# Fitting a minibinder to a surface of tryptophans and mixed charges

How does a small helical protein cover greasy side chains when charges of both signs lie right beside them? That is the problem posed by this site on probable N-acetyltransferase 14 from Chloroflexota, where tryptophans and leucines sit among arginines, aspartates and glutamates. No experiment stands behind the structures or outcomes here; all are computed predictions.

The target sequence: MDAPAYAIRPFRPADQSAARDLILAGLAERWGALDPSLNRDLDDIWRHYVAGGGAFLVVERAGEIVGTGGLSVEAPGVSRIERVSVARAHRRRGLARAISQALVAEARRRGDTAVVVETTASWRSAVALYRACGFTPEGERDGDLHMRLALD

The starting binder, 81 residues in three helices: GLELTKEEEKFEKELDKIRERKKKLLEQEKMDTKELVRIVKELRDIVARMEKYGPKTEGGRKLLEDAEDALRRAERADRFM

A model of the two together, with the target as the first chain:
């Protein structure tokens, strides 16, 4: 019964290495070897997301970071979801949806009127996740699918 | 769809080829990171050359905006997890 619960909470500077490693491990599943010249927002998550006017959330279980999700400012009144990731061993438990919903709630608390997200159009599971959160497609460009959720 | 100078038409064709390479890359099940890095470098190069040329038409200004957007997207290899 009392398996440690998952907790979604704000990112803290001490989470930097674990959050970065989790996100990069997930990317490496599709990209193989990663290049350090890419993904530079992950060099300093606090500076890019939190100090940048957005938010960054982590999922913690038993002291371990097992999920992430970021919210950046896309435009006045519009936030962008980025860096949603769940550790491989903890997938298929609704965590990515829970993180995404928490990010939408944060955008609503900030007075945003919309949230946007982009994902690879051919990644069915990612598209299905955001559709389940109420996002709708607005266009596809060069393999990227742009989706939007109105907060009214 | 706006009128372009001959030089702007050359940029348009070059950019279209780079964007098609990225689309094909994203359709692969196991993606080649070295190809992504090459695409980013080529996008940086064409953006710099278009900026130096200085757009002469409304179509050229939009083309530069499109190139800058393509570069931003390519530099961000975090579509979703």
């Amino acid at each position: 019964m009392d398996a440690p619960a998952y907790a979604i909470r704000p990112f803290r500077p001490a989470d930097q290495s674990a959050a970065r490693d989790l996100i990069l491990a997930g990317l490496a599943e599709r990209w193989g070897a990663l290049d350090p010249s890419l993904n530079r927002d992950l060099d300093d998550i606090w500076r890019h997301y939190v100090a940048g006017g957005g938010a960054f959330l982590v999922v913690e279980r038993a002291g371990e970071i097992v999920g992430t999700g970021g919210l950046s400012v896309e435009a006045p009144g519009v936030s962008r979801i980025e860096r949603v990731s769940v550790a491989r061993a903890h997938r298929r438990r609704g965590l990515a949806r829970a993180i995404s919903q928490a990010l939408v709630a944060e955008a609503r608390r900030r007075g945003d009127t919309a949230v946007v997200v982009e994902t690879t159009a051919s990644w069915r599971s990612a598209v299905a996740l955001y559709r389940a959160c109420g996002f709708t497609p607005e266009g596809e460009r060069d393999g990227d699918l742009h989706m939007r959720l109105a907060l009214d | 769809g706006l009128e372009l100078t001959k030089e702007e038409e050359k940029f348009e064709k070059e950019l279209d080829k780079i964007r098609e390479r990225k689309k094909k890359l994203l359709e692969q099940e196991k993606m080649d990171t070295k190809e992504l890095v090459r695409i980013v470098k080529e996008l940086r190069d064409i953006v710099a050359r278009m900026e130096k040329y200085g757009p002469k038409t409304e179509g050229g200004r939009k083309l530069l905006e499109d190139a800058e957007d393509a570069l931003r997207r390519a530099e961000r290899a975090d579509r979703f997890m």

Each round applies one or two substitutions, chosen by a script, to the running best binder.

## Around the target's Trp31 and Arg83

Round 1 pairs L25I with E75W. In helix 1, the binder's Leu25 rests on target Trp31, while Glu75 in helix 3 grazes target Leu38 and Asn39. The pair underperforms in silico. Trp75 settles against Leu38, but the pose shifts, and both Ile25 and its neighbor Leu26 lack contact with Trp31. Uncovering that ring may be the cost, though neither substitution is isolated.

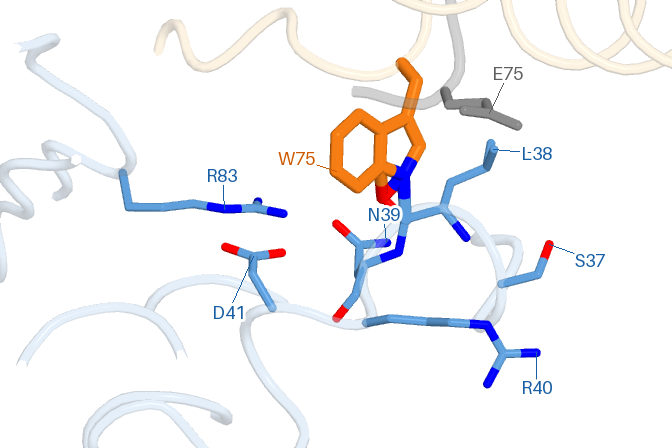
E75W near target Leu38 and Asn39, with the old side chain gray, the new one orange and target residues blue. These views use one predicted model apiece and draw its polar contacts as dashes; a bond that most other predictions lack is treated as absent in the text.

Round 2 tries D78S in helix 3, where Asp78 lies against target Arg83 and close to the like charge of target Glu82. Predicted affinity increases, and D78S is carried forward. Ser78 meets target Trp31, while binder Arg79 gains a salt bridge to target Asp41 and a hydrogen bond to the backbone of target Leu38. Removing repulsion between two acids plausibly lets the helix settle.

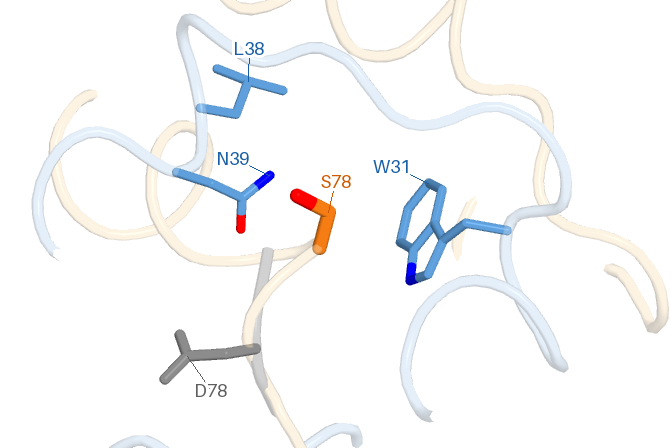
D78S near target Trp31, Leu38 and Asn39, with the old binder laid onto the new pose.

Round 3 combines S78P and R79K, replacing both the serine on Trp31 and that newly bonded arginine. Predicted affinity decreases. Pro78 touches target Trp31 and Trp123, but Lys79 only skims the surface. Lysine may be unable to reproduce arginine's bonds, or proline may strain the helix.

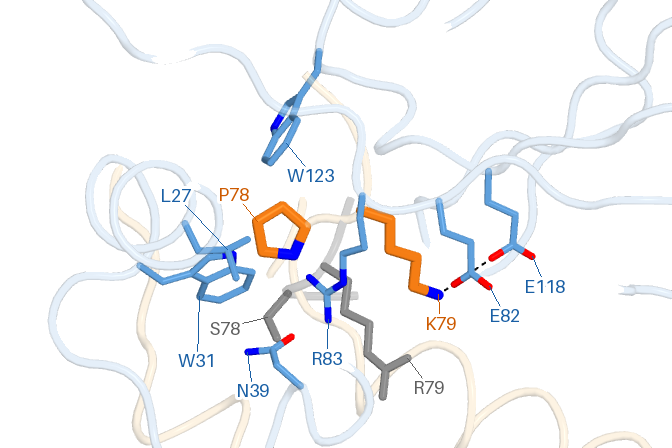
S78P and R79K with target Trp31, Glu82, Arg83 and Trp123.

## The Asp142 turn and the two tryptophans

In round 4, K23H replaces a helix 1 lysine that leans on target Asp142. Predicted affinity is essentially unchanged, so Lys23 stays. Histidine keeps the contact and adds target Gly143, suggesting that a full positive charge is dispensable here.

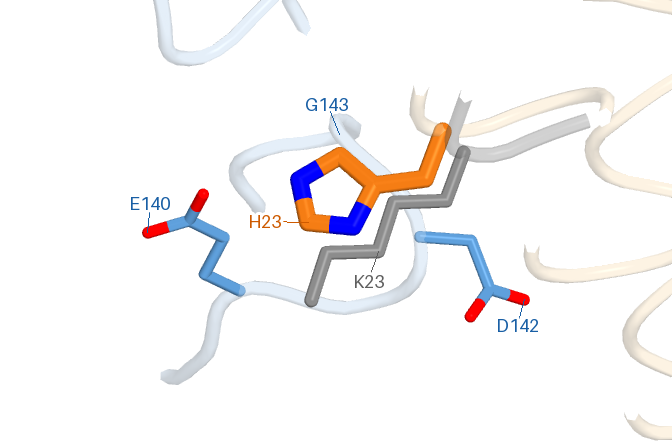
K23H beside target Glu140, Asp142 and Gly143.

Round 5 brings M31I and R79D. The binder's Met31, in a loop, touches target Arg30, Trp31 and Trp123, and Arg79 holds target Asp41 and Leu38. This design underperforms in silico. Ile31 keeps Arg30 and Trp31, while Asp79 pairs with target Arg83 in a shifted pose. The new salt bridge apparently cannot make up for the arrangement it displaces, although both substitutions could contribute.

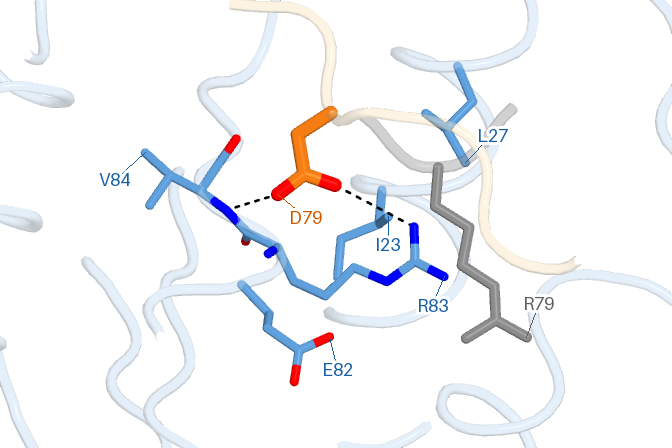
R79D near target Glu82, Arg83 and Val84, with the old binder laid onto the new pose.

Round 6 makes K22E in helix 1, where Lys22 forms a salt bridge with target Asp144. Predicted affinity decreases sharply. Glu22 finds no lasting partner, and binder Arg19 and Lys23 stop packing against target Asp142. An acid facing two aspartates probably pushes this stretch of helix away.

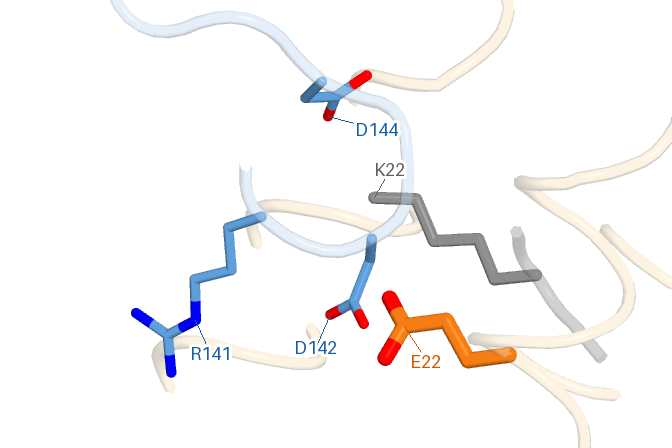
K22E with target Arg141, Asp142 and Asp144.

Round 7 joins K23Y to E75L, changing the lysine on target Asp142 and the glutamate at the edge of target Leu38. The design ties with the running best in silico and is not kept. Tyr23 adds target Gly143, as histidine did, and Leu75 still hardly reaches Leu38. Both positions seem peripheral.

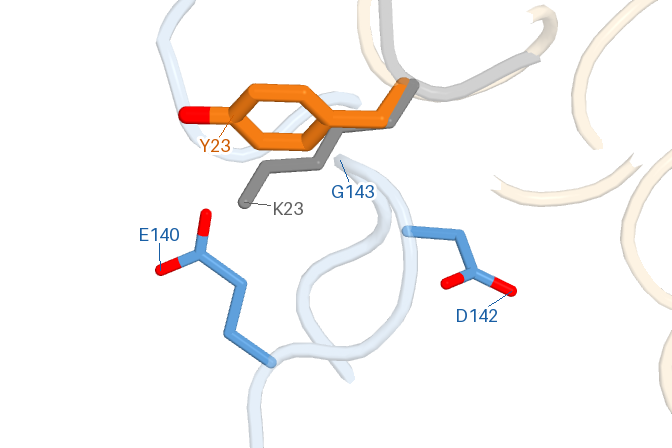
K23Y beside target Glu140, Asp142 and Gly143.

Round 8 tests L25M, at the leucine lying on target Trp31. Predicted affinity holds level, and Leu25 remains. Methionine covers the same ring, so one flexible hydrophobic side chain appears to stand in for another.

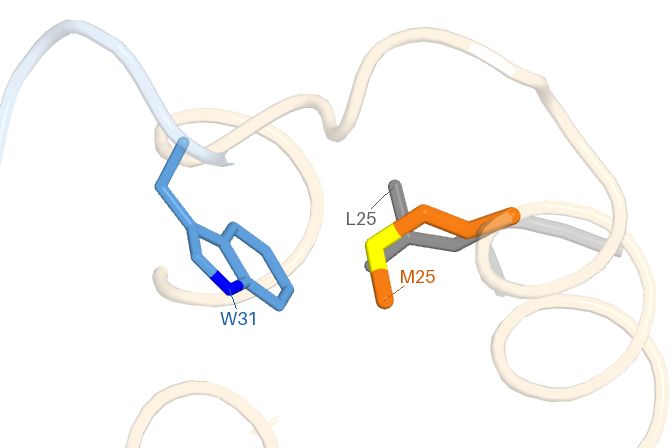
L25M with target Trp31.

## The target's Arg141 and Arg80

Round 9 puts D69P and R76L into helix 3. Asp69 forms a salt bridge with target Arg141, and Arg76 sits near the like charge of target Arg80. The result underperforms in silico by a wide margin. Leu76 reaches target Asp41, but Pro69 has no stable contact, and binder Arg79 loses its bond to target Leu38. A proline that removes a salt bridge and interrupts helical hydrogen bonding is a likely culprit, but R76L may share the blame.

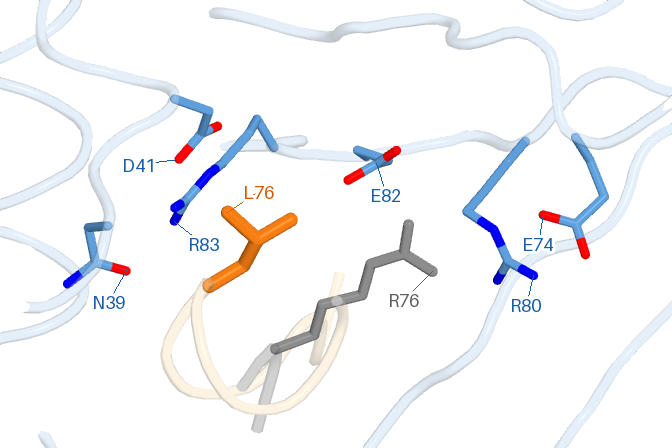
R76L among target Asp41, Arg80, Glu82 and Arg83.

Round 10 couples M31I with D66E. Binder Met31 touches both target tryptophans and shares a backbone hydrogen bond with target Arg30, while Asp66 in helix 3 just brushes target Arg141. Predicted affinity barely moves, and neither substitution is kept. Ile31 retains both tryptophans, and Glu66 has no steady partner. This tolerance hints that R79D was the larger problem in round 5.

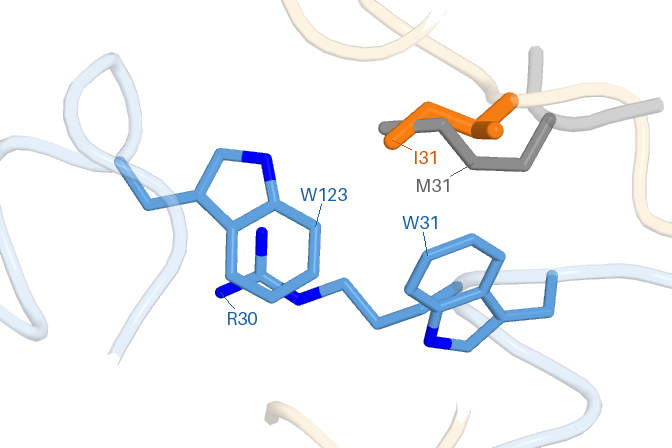
M31I with target Arg30, Trp31 and Trp123.

In round 11, D66Q neutralizes that same aspartate at the fringe of target Arg141. The design performs about equally in silico, leaving Asp66 in place. Gln66 makes no persistent contact, so the original touch probably contributes little.

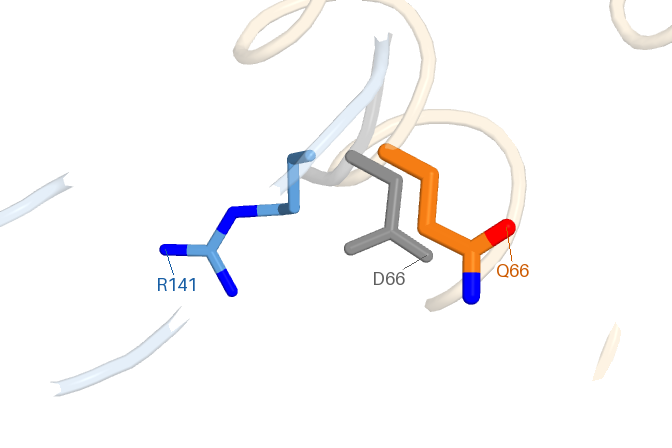
D66Q near target Arg141.

Round 12 introduces R19I in helix 1. Arg19 forms a salt bridge with target Asp142, but also lies near the positive target Arg141. Predicted affinity decreases. Ile19 still touches Asp142 but cannot pair with its charge, and binder Leu25 and Leu26 leave target Trp31. The salt bridge seems to be worth more than the nearby repulsion costs.

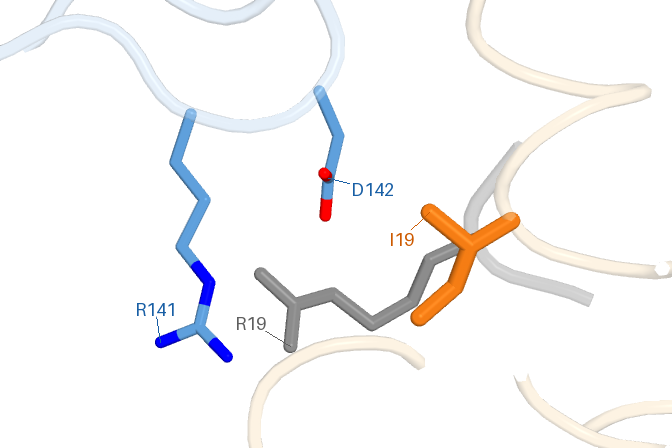
R19I with target Arg141 and Asp142.

## From the target's Trp123 to Leu38

Round 13 makes M31P and T33N. Binder Met31 spans target Arg30, Trp31 and Trp123, while Thr33, early in helix 2, hydrogen bonds to the backbone of target Trp31 and Ala33. The pair outperforms the running best in silico, and both are carried forward. Pro31 gives up the Arg30 bond but keeps both tryptophans. Asn33 lies along target Trp31, Ala33 and Leu34, bonding to the backbone of Trp31 and Asp35. A stiffer loop, the new bonding pattern or both could explain the gain.

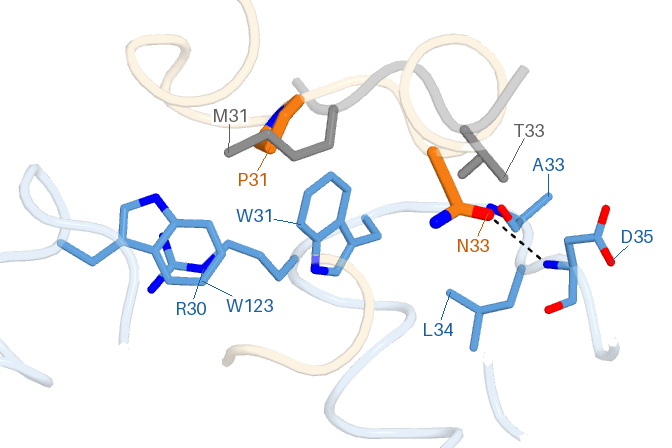
M31P and T33N with target Arg30, Trp31, Asp35 and Trp123.

Round 14 applies P31E to the proline resting on those tryptophans. Predicted affinity decreases. Glu31 touches both rings and even hydrogen bonds to target Trp123, but binder Asn33 slips off target Ala33 and Leu34, and binder Leu26 off target Trp31. A charge may suit this aromatic patch less well than the nonpolar methionine, isoleucine or proline.

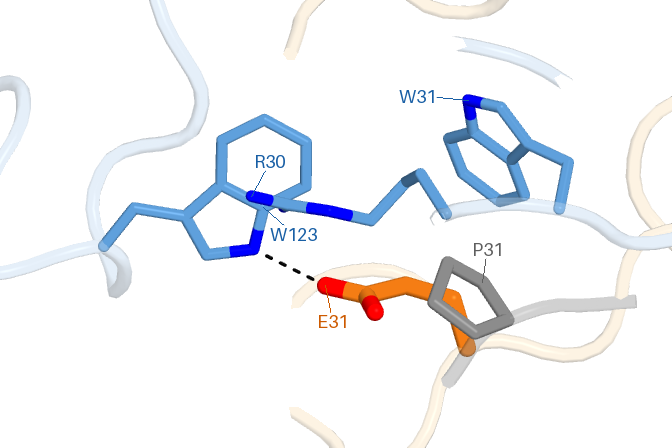
P31E with target Arg30, Trp31 and Trp123.

Round 15 tries F80Q in the binder's tail, where Phe80 lies across target Glu118, Thr119, Thr120 and Trp123, with its backbone bonded to target Trp31. Predicted affinity increases, and F80Q joins the running best. Gln80 keeps the Trp31 bond and the contacts with Thr119 and Trp123, and adds a hydrogen bond to the Glu118 backbone. Binder Gln28 also gains a bond to Trp123. The new amide probably satisfies a polar group that a phenyl ring could only cover.

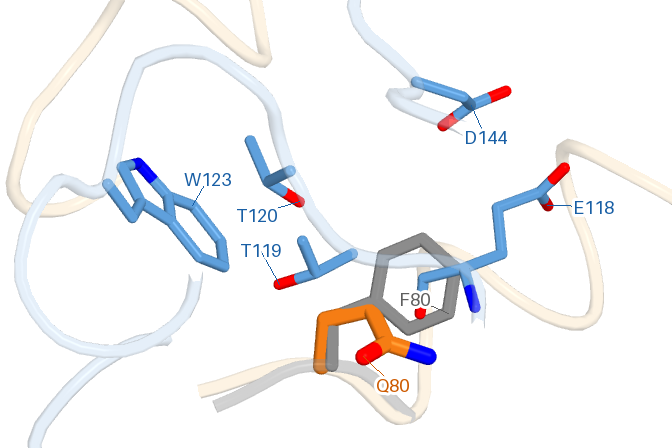
F80Q with target Glu118, Thr119, Thr120 and Trp123.

Round 16 places V37Y in helix 2, where Val37 nestles against target Asp35 and Leu38. The variant underperforms in silico. Tyr37 adds hydrogen bonds to the backbone of target Ala33 and Asp35, yet binder Leu26 loses target Trp31 and Thr120, and the Gln28 bond disappears. The bulky ring may win its local contacts by levering the binder away elsewhere.

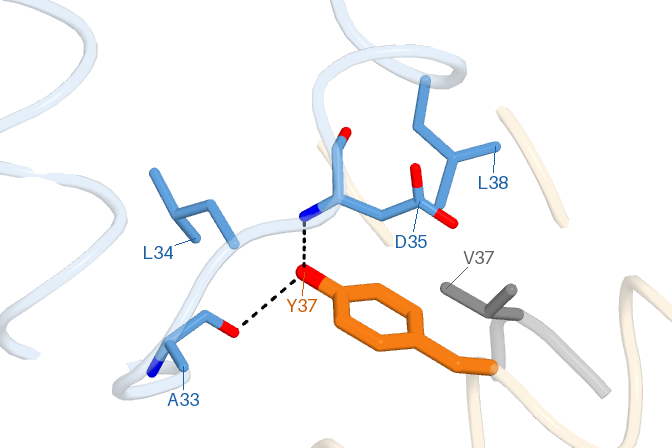
V37Y with target Ala33, Leu34, Asp35 and Leu38.

## The interface as a whole

The overall best design comes from round 15 and carries M31P, T33N, D78S and F80Q. It far outperforms the start in silico, and its interface is predicted with confidence.

Its sequence: GLELTKEEEKFEKELDKIRERKKKLLEQEKPDNKELVRIVKELRDIVARMEKYGPKTEGGRKLLEDAEDALRRAERASRQM

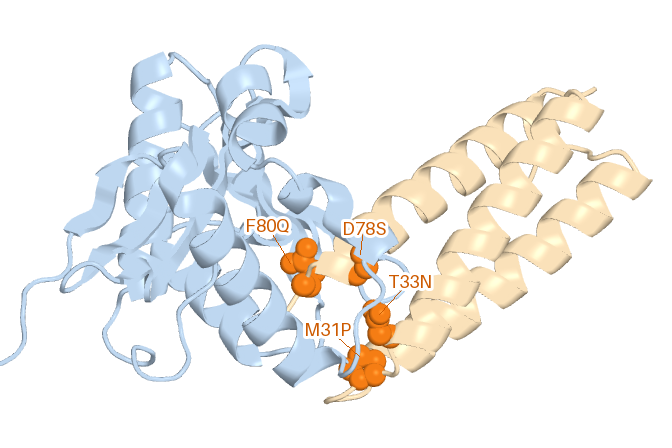
The whole complex, with the target pale blue, the binder pale orange and side chains that differ from the start as orange spheres.

The predictions favor positive side chains at binder positions 19 and especially 22, facing target Asp142 and Asp144. Arg79 and Asp69 also look worth keeping for their salt bridges, though neither was changed alone. Position 78 does better with a small neutral serine than an acid, and position 80 with an amide that reaches the target backbone than a phenyl ring.

Around the target's tryptophans, the models favor nonpolar cover from binder Leu26 and position 31, with Pro31 and Asn33 the best pairing tried. Positions 23 and 66 tolerate change. The things to avoid are acids at 22, 31 and 78, a bulky ring at 37, and probably proline within helix 3. A new hydrogen bond is not enough to raise predicted affinity if it comes at the expense of packing on target Trp31.